Student: The target is bacterial small ribosomal subunit protein uS3: MNIFTSKAGVVIGRQGAGVQELKAELEKIIGMPVRINIEEVKRPELAAKLVSENIARQLERRINFRRATKLAAQATMNAGAKGIRIEVAGRLNGAEMSRREKLIEGSVPLHTLRADIDYNLATAKTLAGTIGVKVWIYKGERSDR

The starting minibinder is: MRVTVELLGPEGMPTNYEGALRWLDRKFREAERAADEGMDPATAIDIANLLDAIRAEVIRRYNQ

A model of the two together, with the target as the first chain:
């Protein structure tokens, strides 16, 4: 069965059926056993460190930066963030010239002291050089003041 | 999600690595299509990371 034929047929998790199907298909093609280890991380979509590092890994793997940033932003907003800002800078998609691109969903009030903003900078080391990935996730106003 | 993939056969074993790479290309395209058709974004990211971990291990072994 094609693991992506049905949107509901794709299961990702500790021991999801979708992972076992991918494993079985690959084992059939390559003729040797395959081990796949998956470690679950709690609410990674709300942690700027994990989001920025995940985007950086995708860029190292040559995934289109617009797709990587769009999917990350959508996942973070769906997880309940009030806003997310992603900036990528470098030779995006291997371009000859470096450039800076940004994606903003929702609100990210960077000049407000009461704003609970989770920030991280991750670095993608690509064949074309280094790409910086900055992520800000706005979680709401702080109540401790 | 963190993913580790290992091919458990002998190092340098001649096998259908090119077929595995073609299979990966198809799976990436299928995953992209599913994401465009409204798959949950977190699930789409997890699938991309899984496929990329598989690709990395296949390429590592292919170059041996």
């Amino acid at each position: 069965m094609n693991i992506f034929t049905s949107k509901a047929g794709v299961v990702i998790g500790r021991q999801g059926a979708g992972v076992q199907e991918l494993k079985a298909e690959l084992e059939k093609i390559i003729g040797m056993p395959v081990r796949i280890n998956i470690e679950e991380v709690k609410r990674p979509e709300l942690a700027a460190k994990l989001v920025s590092e995940n985007i950086a890994r995708q860029l190292e793997r040559r995934i289109n930066f617009r797709r990587a940033t769009k999917l990350a932003a959508q996942a973070t907003m769906n997880a309940g963030a009030k806003g997310i800002r992603i900036e990528v800078a470098g030779r995006l998609n291997g371009a000859e010239m470096s450039r800076r691109e940004k994606l903003i969903e929702g609100s990210v009030p960077l000049h407000t002291l009461r704003a609970d903003i989770d920030y991280n900078l991750a670095t993608a080391k690509t064949l074309a050089g280094t790409i910086g990935v900055k992520v800000w996730i706005y979680k709401g106003e702080r109540s401790d003041r | 999600m963190r993913v580790t993939v290992e091919l458990l056969g002998p190092e340098g074993m001649p096998t259908n690595y090119e077929g595995a790479l073609r299979w990966l290309d198809r799976k990436f395209r299928e995953a992209e299509r599913a994401a465009d058709e409204g798959m949950d974004p977190a699930t789409a990211i997890d699938i991309a990371n899984l496929l990329d971990a598989i690709r990395a291990e296949v390429i590592r072994r292919y170059n041996q």

Tutor: Every structure and change in binding here is a prediction, not a measurement.

Student: What do the binder mutations A20D and R61K do?

Tutor: Ala20 grazes the target's Leu26 and Ile29, and Arg61 its Met32. The pair is predicted to be very harmful, leaving no reliable pose. Charge beside a hydrophobic patch may be responsible. The starting design remains the parent, the best so far.

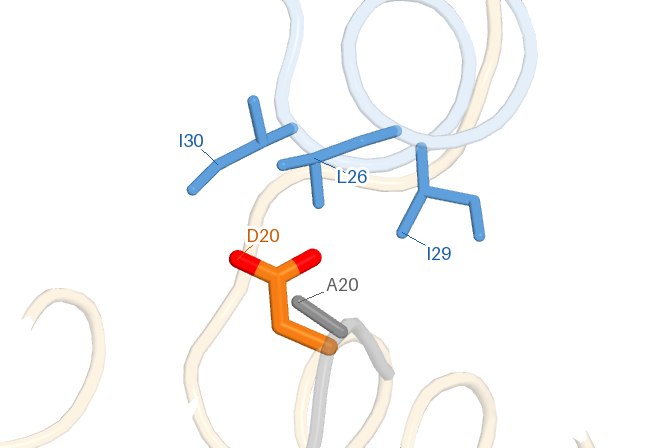
A20D overlaid near target Leu26, Ile29 and Ile30, with the old side chain gray, the new orange and target residues blue. Dashes in these pictures mark polar contacts in a single prediction; some don't hold up in repeat predictions, and the text doesn't count them.

Student: What about N16D with L50E?

Tutor: Asn16 rests against target Ile29, and Leu50 against target Leu22. This variant is predicted to bind far worse and cannot be placed confidently. Burying glutamate among hydrocarbon side chains is probably costly.

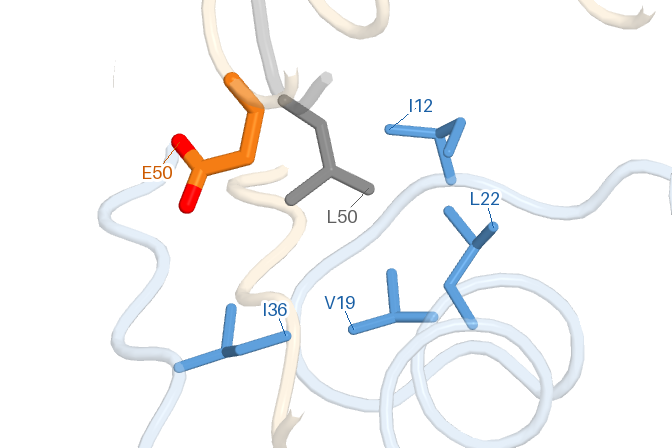
L50E overlaid near target Ile12, Val19, Leu22 and Ile36.

Student: And E30T with L50F?

Tutor: Glu30 touches the target's Asn2 and Phe4, and Leu50 its Leu22. These mutations are predicted to be severely damaging, again without a dependable pose. Phenylalanine may be too bulky, though E30T could also matter.

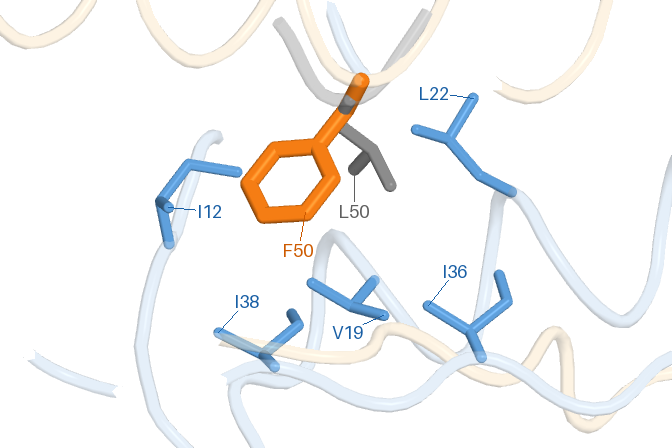
L50F overlaid near target Val19, Leu22, Ile36 and Ile38.

Student: How do E6D and I54F fare?

Tutor: Glu6 forms a backbone hydrogen bond and a salt bridge with target Arg35; Ile54 brushes target Leu26. The pair is predicted to be harmless but no improvement, so the parent stays. Asp6 keeps both bonds and Phe54 reaches the target's Leu22, Lys23, Leu26 and Ile36, but losses elsewhere may offset that.

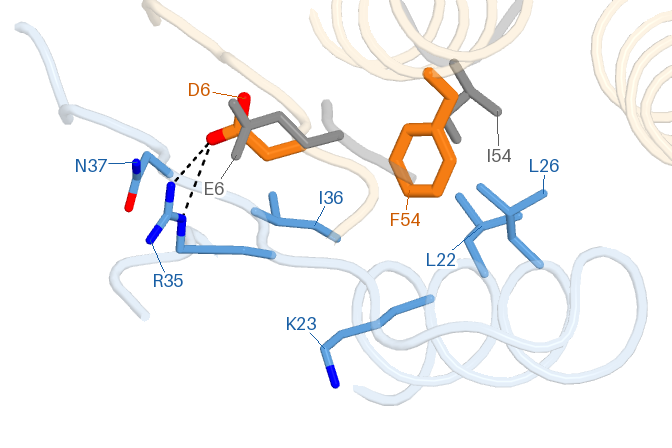
E6D and I54F with target Leu22, Leu26, Arg35 and Ile36.

Student: What happens with N49G and R61K?

Tutor: Binder Asn49 and Arg61 only skim target Asn54 and Met32, respectively. Binding is predicted to be worse. Gly49 has no lasting contact, Lys61 still skims Met32, and some packing on target Phe4 disappears. Glycine may loosen the second helix.

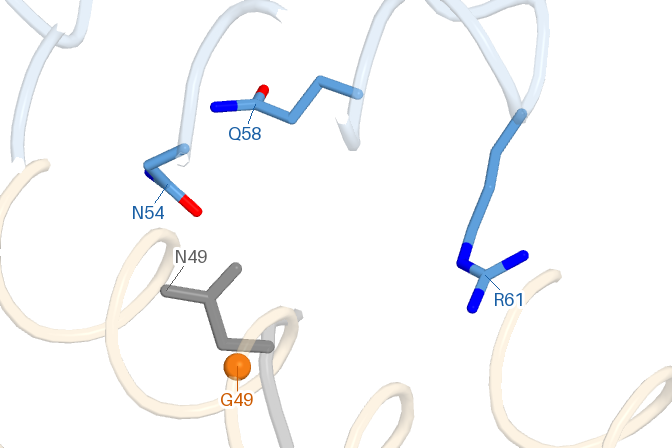
N49G with target Asn54, Gln58 and Arg61.

Student: And T15Y with I59K?

Tutor: Thr15 lies against target Ile30 and Met32, hydrogen-bonding to the former's backbone; Ile59 has no steady partner. The mutations are predicted to be tolerated, without gain, and are not kept. Tyr15 retains the packing but loses the bond, perhaps an even trade for a larger side chain. Lys59 just reaches the target's tail.

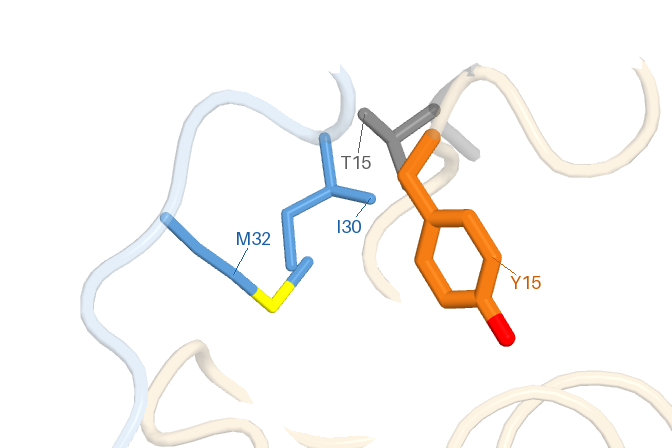
T15Y overlaid near target Ile30 and Met32.

Student: What of K27A with A42R?

Tutor: Lys27 touches the target's Phe4 and Leu22 and pairs with its Glu25; Ala42 meets its Glu45. This is predicted to be harmful, and the pose changes. Ala27 only grazes target Ile29 and Ile30, while Arg42 approaches target Arg57. Both the lost salt bridge and the repulsion could contribute.

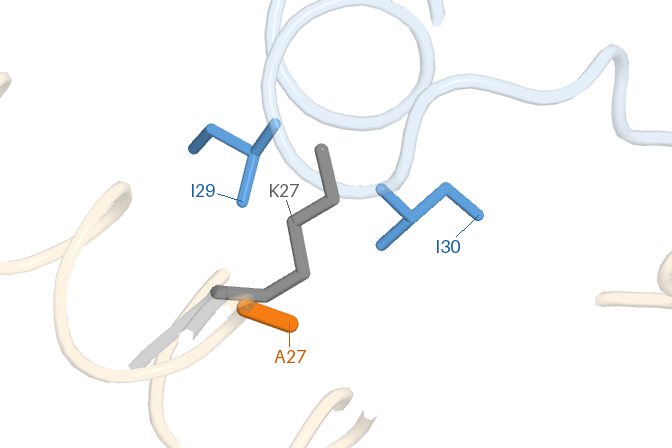
K27A overlaid near target Ile29 and Ile30.

Student: How about D46E and L51I?

Tutor: Asp46 contacts the target's Ile12, and Leu51 brushes its Phe4 and Leu22. The variant is predicted to bind worse. In a shifted pose, Glu46 nears target Glu45, Ile51 brushes only Leu22, and bonds to target Glu25 vanish. Repulsion may contribute, as may isoleucine's poorer fit in a helix.

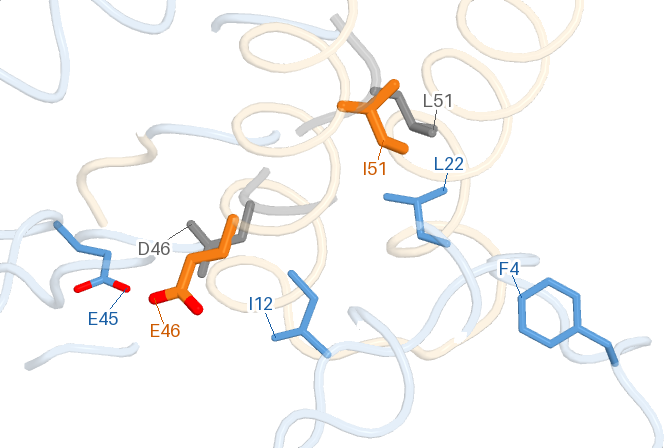
D46E and L51I with target Phe4, Ile12, Leu22 and Glu45.

Student: And L8I with E30N?

Tutor: Leu8 shares a backbone hydrogen bond with the target's Pro33 and leans on Pro33 and Arg35; Glu30 meets its Asn2 and Phe4. The pair is predicted to be damaging. No trustworthy pose emerges, so contacts cannot explain why.

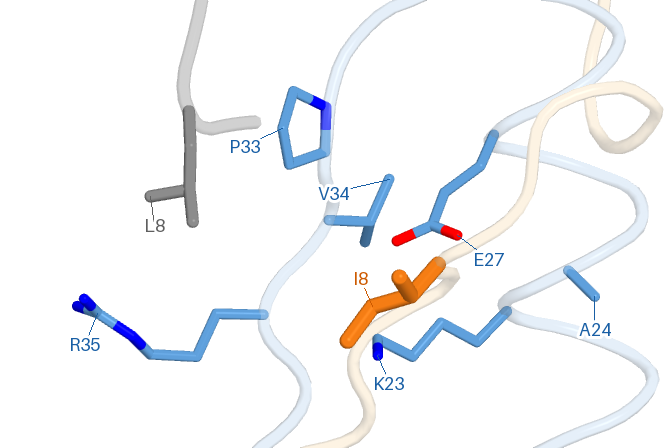
L8I overlaid near target Pro33, Val34 and Arg35.

Student: What do T4H and W23K do?

Tutor: Thr4 pairs through its backbone with target Asn37. Trp23 covers target Leu22, Glu25, Leu26 and Ile29, hydrogen-bonding to Glu25. Much worse binding is predicted, with no settled pose. Lysine probably cannot replace that broad aromatic surface, although its effect is not isolated.

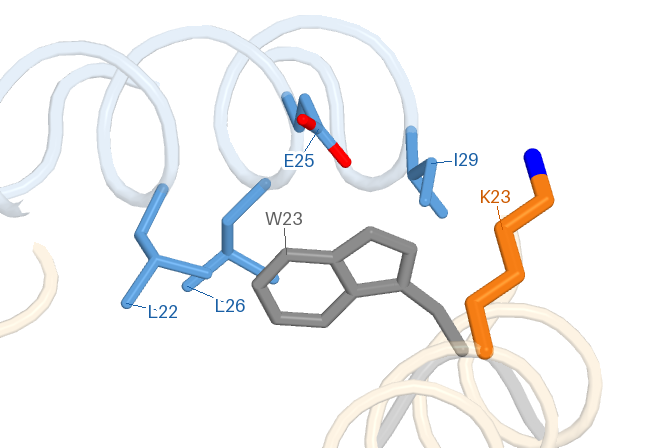
W23K overlaid near target Leu22, Glu25, Leu26 and Ile29.

Student: And D46E with D52N?

Tutor: Asp46 touches target Ile12, and Asp52 forms a salt bridge with target Arg61. The combination is predicted to be very damaging, and the pose becomes uncertain. Losing that charge pair plausibly hurts, but D46E may share the blame.

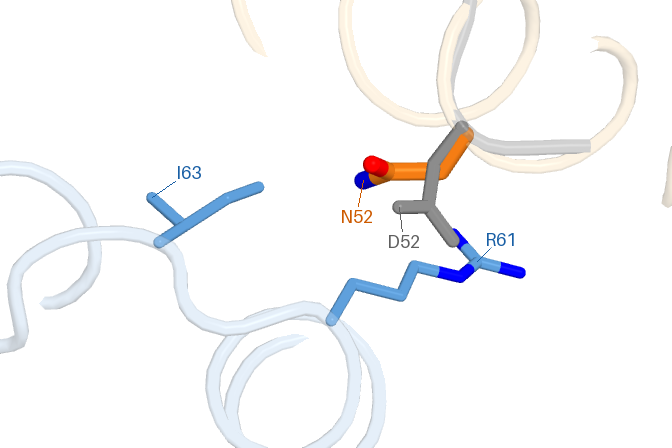
D52N overlaid near target Arg61 and Ile63.

Student: What about T15Y with A48Y?

Tutor: Thr15 contacts target Ile30 and Met32, while Ala48 has no stable contact. Together the mutations are predicted to be helpful, and this becomes the parent. Tyr15 keeps the packing, Tyr48 reaches target Gln58, Ile63 and Leu71, and binder Asn49 gains a hydrogen bond to target Arg57. Tyr48 likely fills unused space, though it is never tested alone.

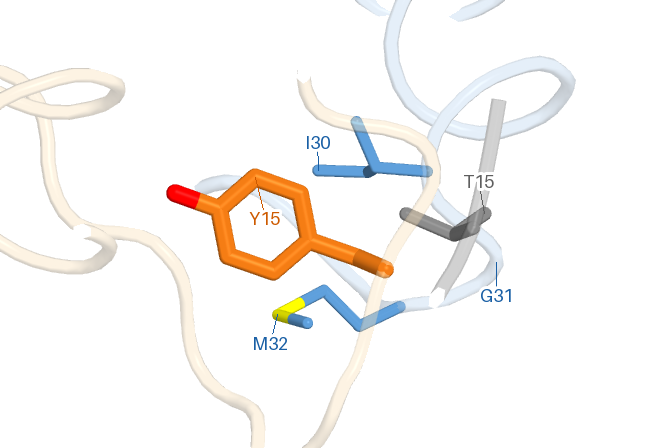
T15Y with target Ile30, Gly31 and Met32.

Student: How do E6P and E30D affect that parent?

Tutor: Glu6 holds the target's Arg35 by backbone and charge; Glu30 touches its Asn2 and Phe4. The trial is predicted to be harmful. Pro6 keeps a backbone bond but no salt bridge, and Asp30 reaches only Phe4. Either loss could matter.

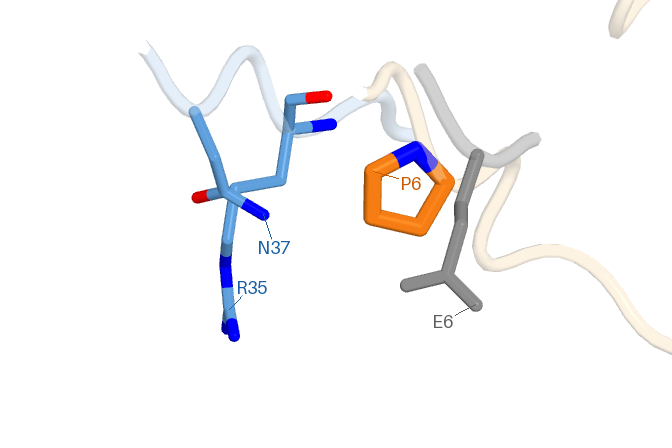
E6P with target Arg35 and Asn37.

Student: And E32M with L50P?

Tutor: Glu32 pairs with target Arg67, and Leu50 sits against target Leu22 and Ile36. This variant is predicted to bind far worse. Met32 trades the salt bridge for target Ile63, while Pro50 meets target Ile12 and Val19. Proline probably disrupts the binder's second helix.

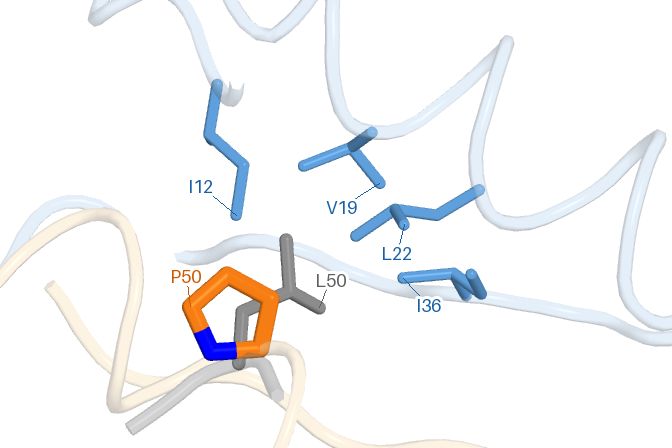
L50P with target Ile12, Val19, Leu22 and Ile36.

Student: What happens with A35V and A42S?

Tutor: Ala35 hardly reaches target Leu71, and Ala42 rests on target Glu45. The pair is predicted to be advantageous and is carried forward. Val35 now packs against Leu71, and Ser42 hydrogen-bonds to Glu45. Each seems to suit its neighbor's chemistry, together outweighing the loss of binder Glu32's salt bridge.

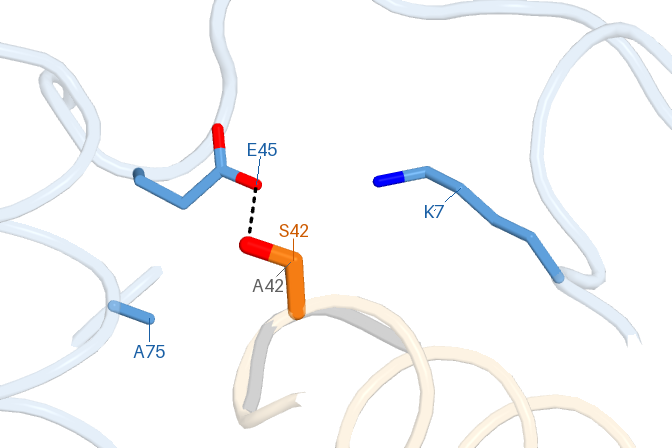
A42S with target Lys7, Glu45 and Ala75.

Student: And F28L with E32D?

Tutor: Phe28 lies against the target's Arg61; Glu32 grazes its Ile63 and Arg67. Worse binding is predicted. Asp32 gains a salt bridge and hydrogen bond with target Arg67, but Leu28 only brushes target Ile63, and Tyr48 loses target Gln58. The aromatic packing may be worth more than the new bonds.

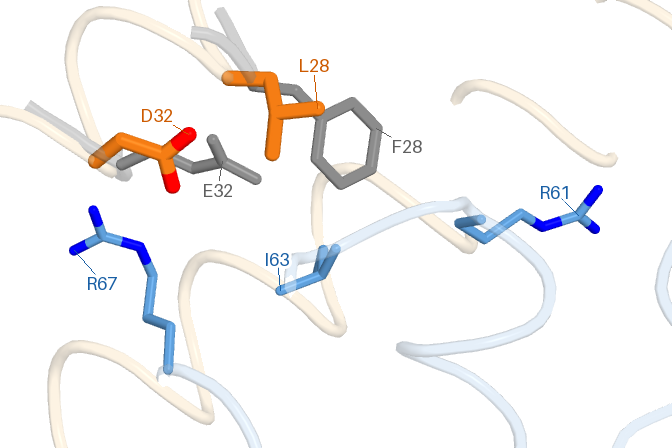
E32D and F28L with target Arg61, Ile63 and Arg67.

Student: What if E32D comes with D46E?

Tutor: Glu32 has those same light contacts, and Asp46 now has no steady one. This is predicted to be harmless, but the parent stays. Asp32 makes a backbone hydrogen bond to target Arg67, and Glu46 skims target Ile12. Lost contacts with target Asn54 and Gln58 may cancel the gain.

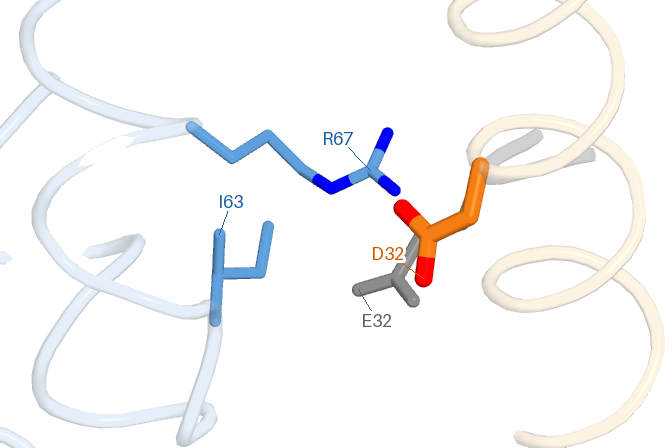
E32D with target Ile63 and Arg67.

Student: How about V35Q and R61K?

Tutor: Val35 presses on target Leu71, and binder Arg61 brushes target Met32. The pair is predicted to be very harmful. Gln35 keeps Leu71 and bonds to target Arg67, and Lys61 still brushes Met32. Some packing is lost elsewhere, but the contacts do not explain so large a drop.

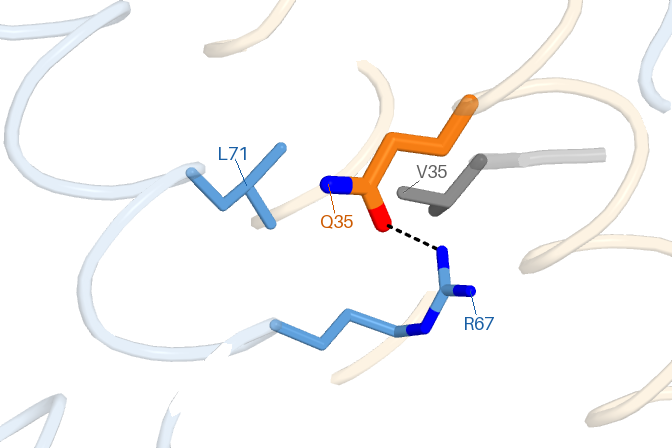
V35Q with target Arg67 and Leu71.

Student: And V5N with R61E?

Tutor: Val5 contacts target Ile36, and binder Arg61 skims target Met32. Binding is predicted to be far worse. Asn5 loses its contact, Glu61 meets target Met1, and the shifted pose gives up the backbone bonds to target Arg35, Asn37 and Glu39. A polar residue at position 5 may unseat the strand.

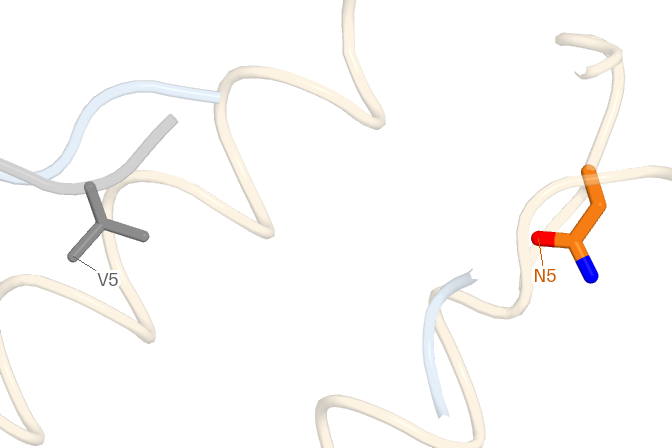
V5N in overlay, with no target residue close enough to draw.

Student: Which design is best overall?

Tutor: The one carrying T15Y, A48Y, A35V and A42S, which is predicted to bind far better than the start: MRVTVELLGPEGMPYNYEGALRWLDRKFREAERAVDEGMDPSTAIDIYNLLDAIRAEVIRRYNQ

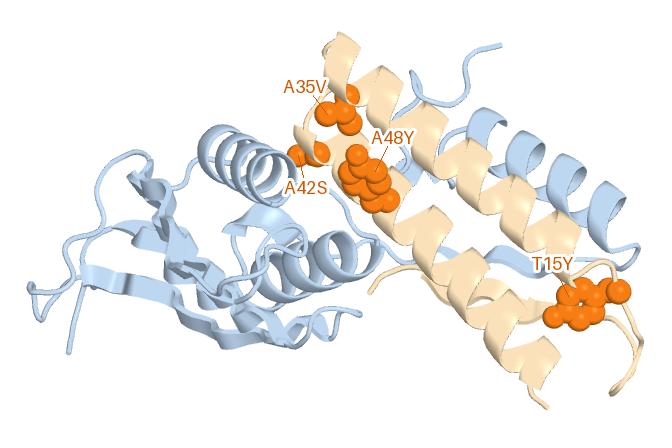
The final complex, with the target pale blue, the binder pale orange and the changed side chains as orange spheres.

Student: What does this target want from a binder?

Tutor: The predictions favor a binder strand whose backbone, at positions 2, 4, 6 and 8, pairs with the target's Pro33 to Glu39 stretch, supported by hydrophobic Val5 and Leu7 and an acid at 6. They favor binder Trp23, Lys27 and Leu50 around target Leu22, with the first two also bonding to target Glu25. Elsewhere they favor aromatics at binder positions 28 and 48, a compact hydrophobic residue at 35 against target Leu71, and a small hydrogen-bond donor at 42 for target Glu45.

Because the mutations come in pairs, individual causes remain inferences. Still, the predictions argue against charge at binder positions 20, 23 and 50, a polar residue at 5, glycine or proline within the second helix, removing the charge of Lys27 or Asp52, and bringing like charges near target Glu45 or Arg57.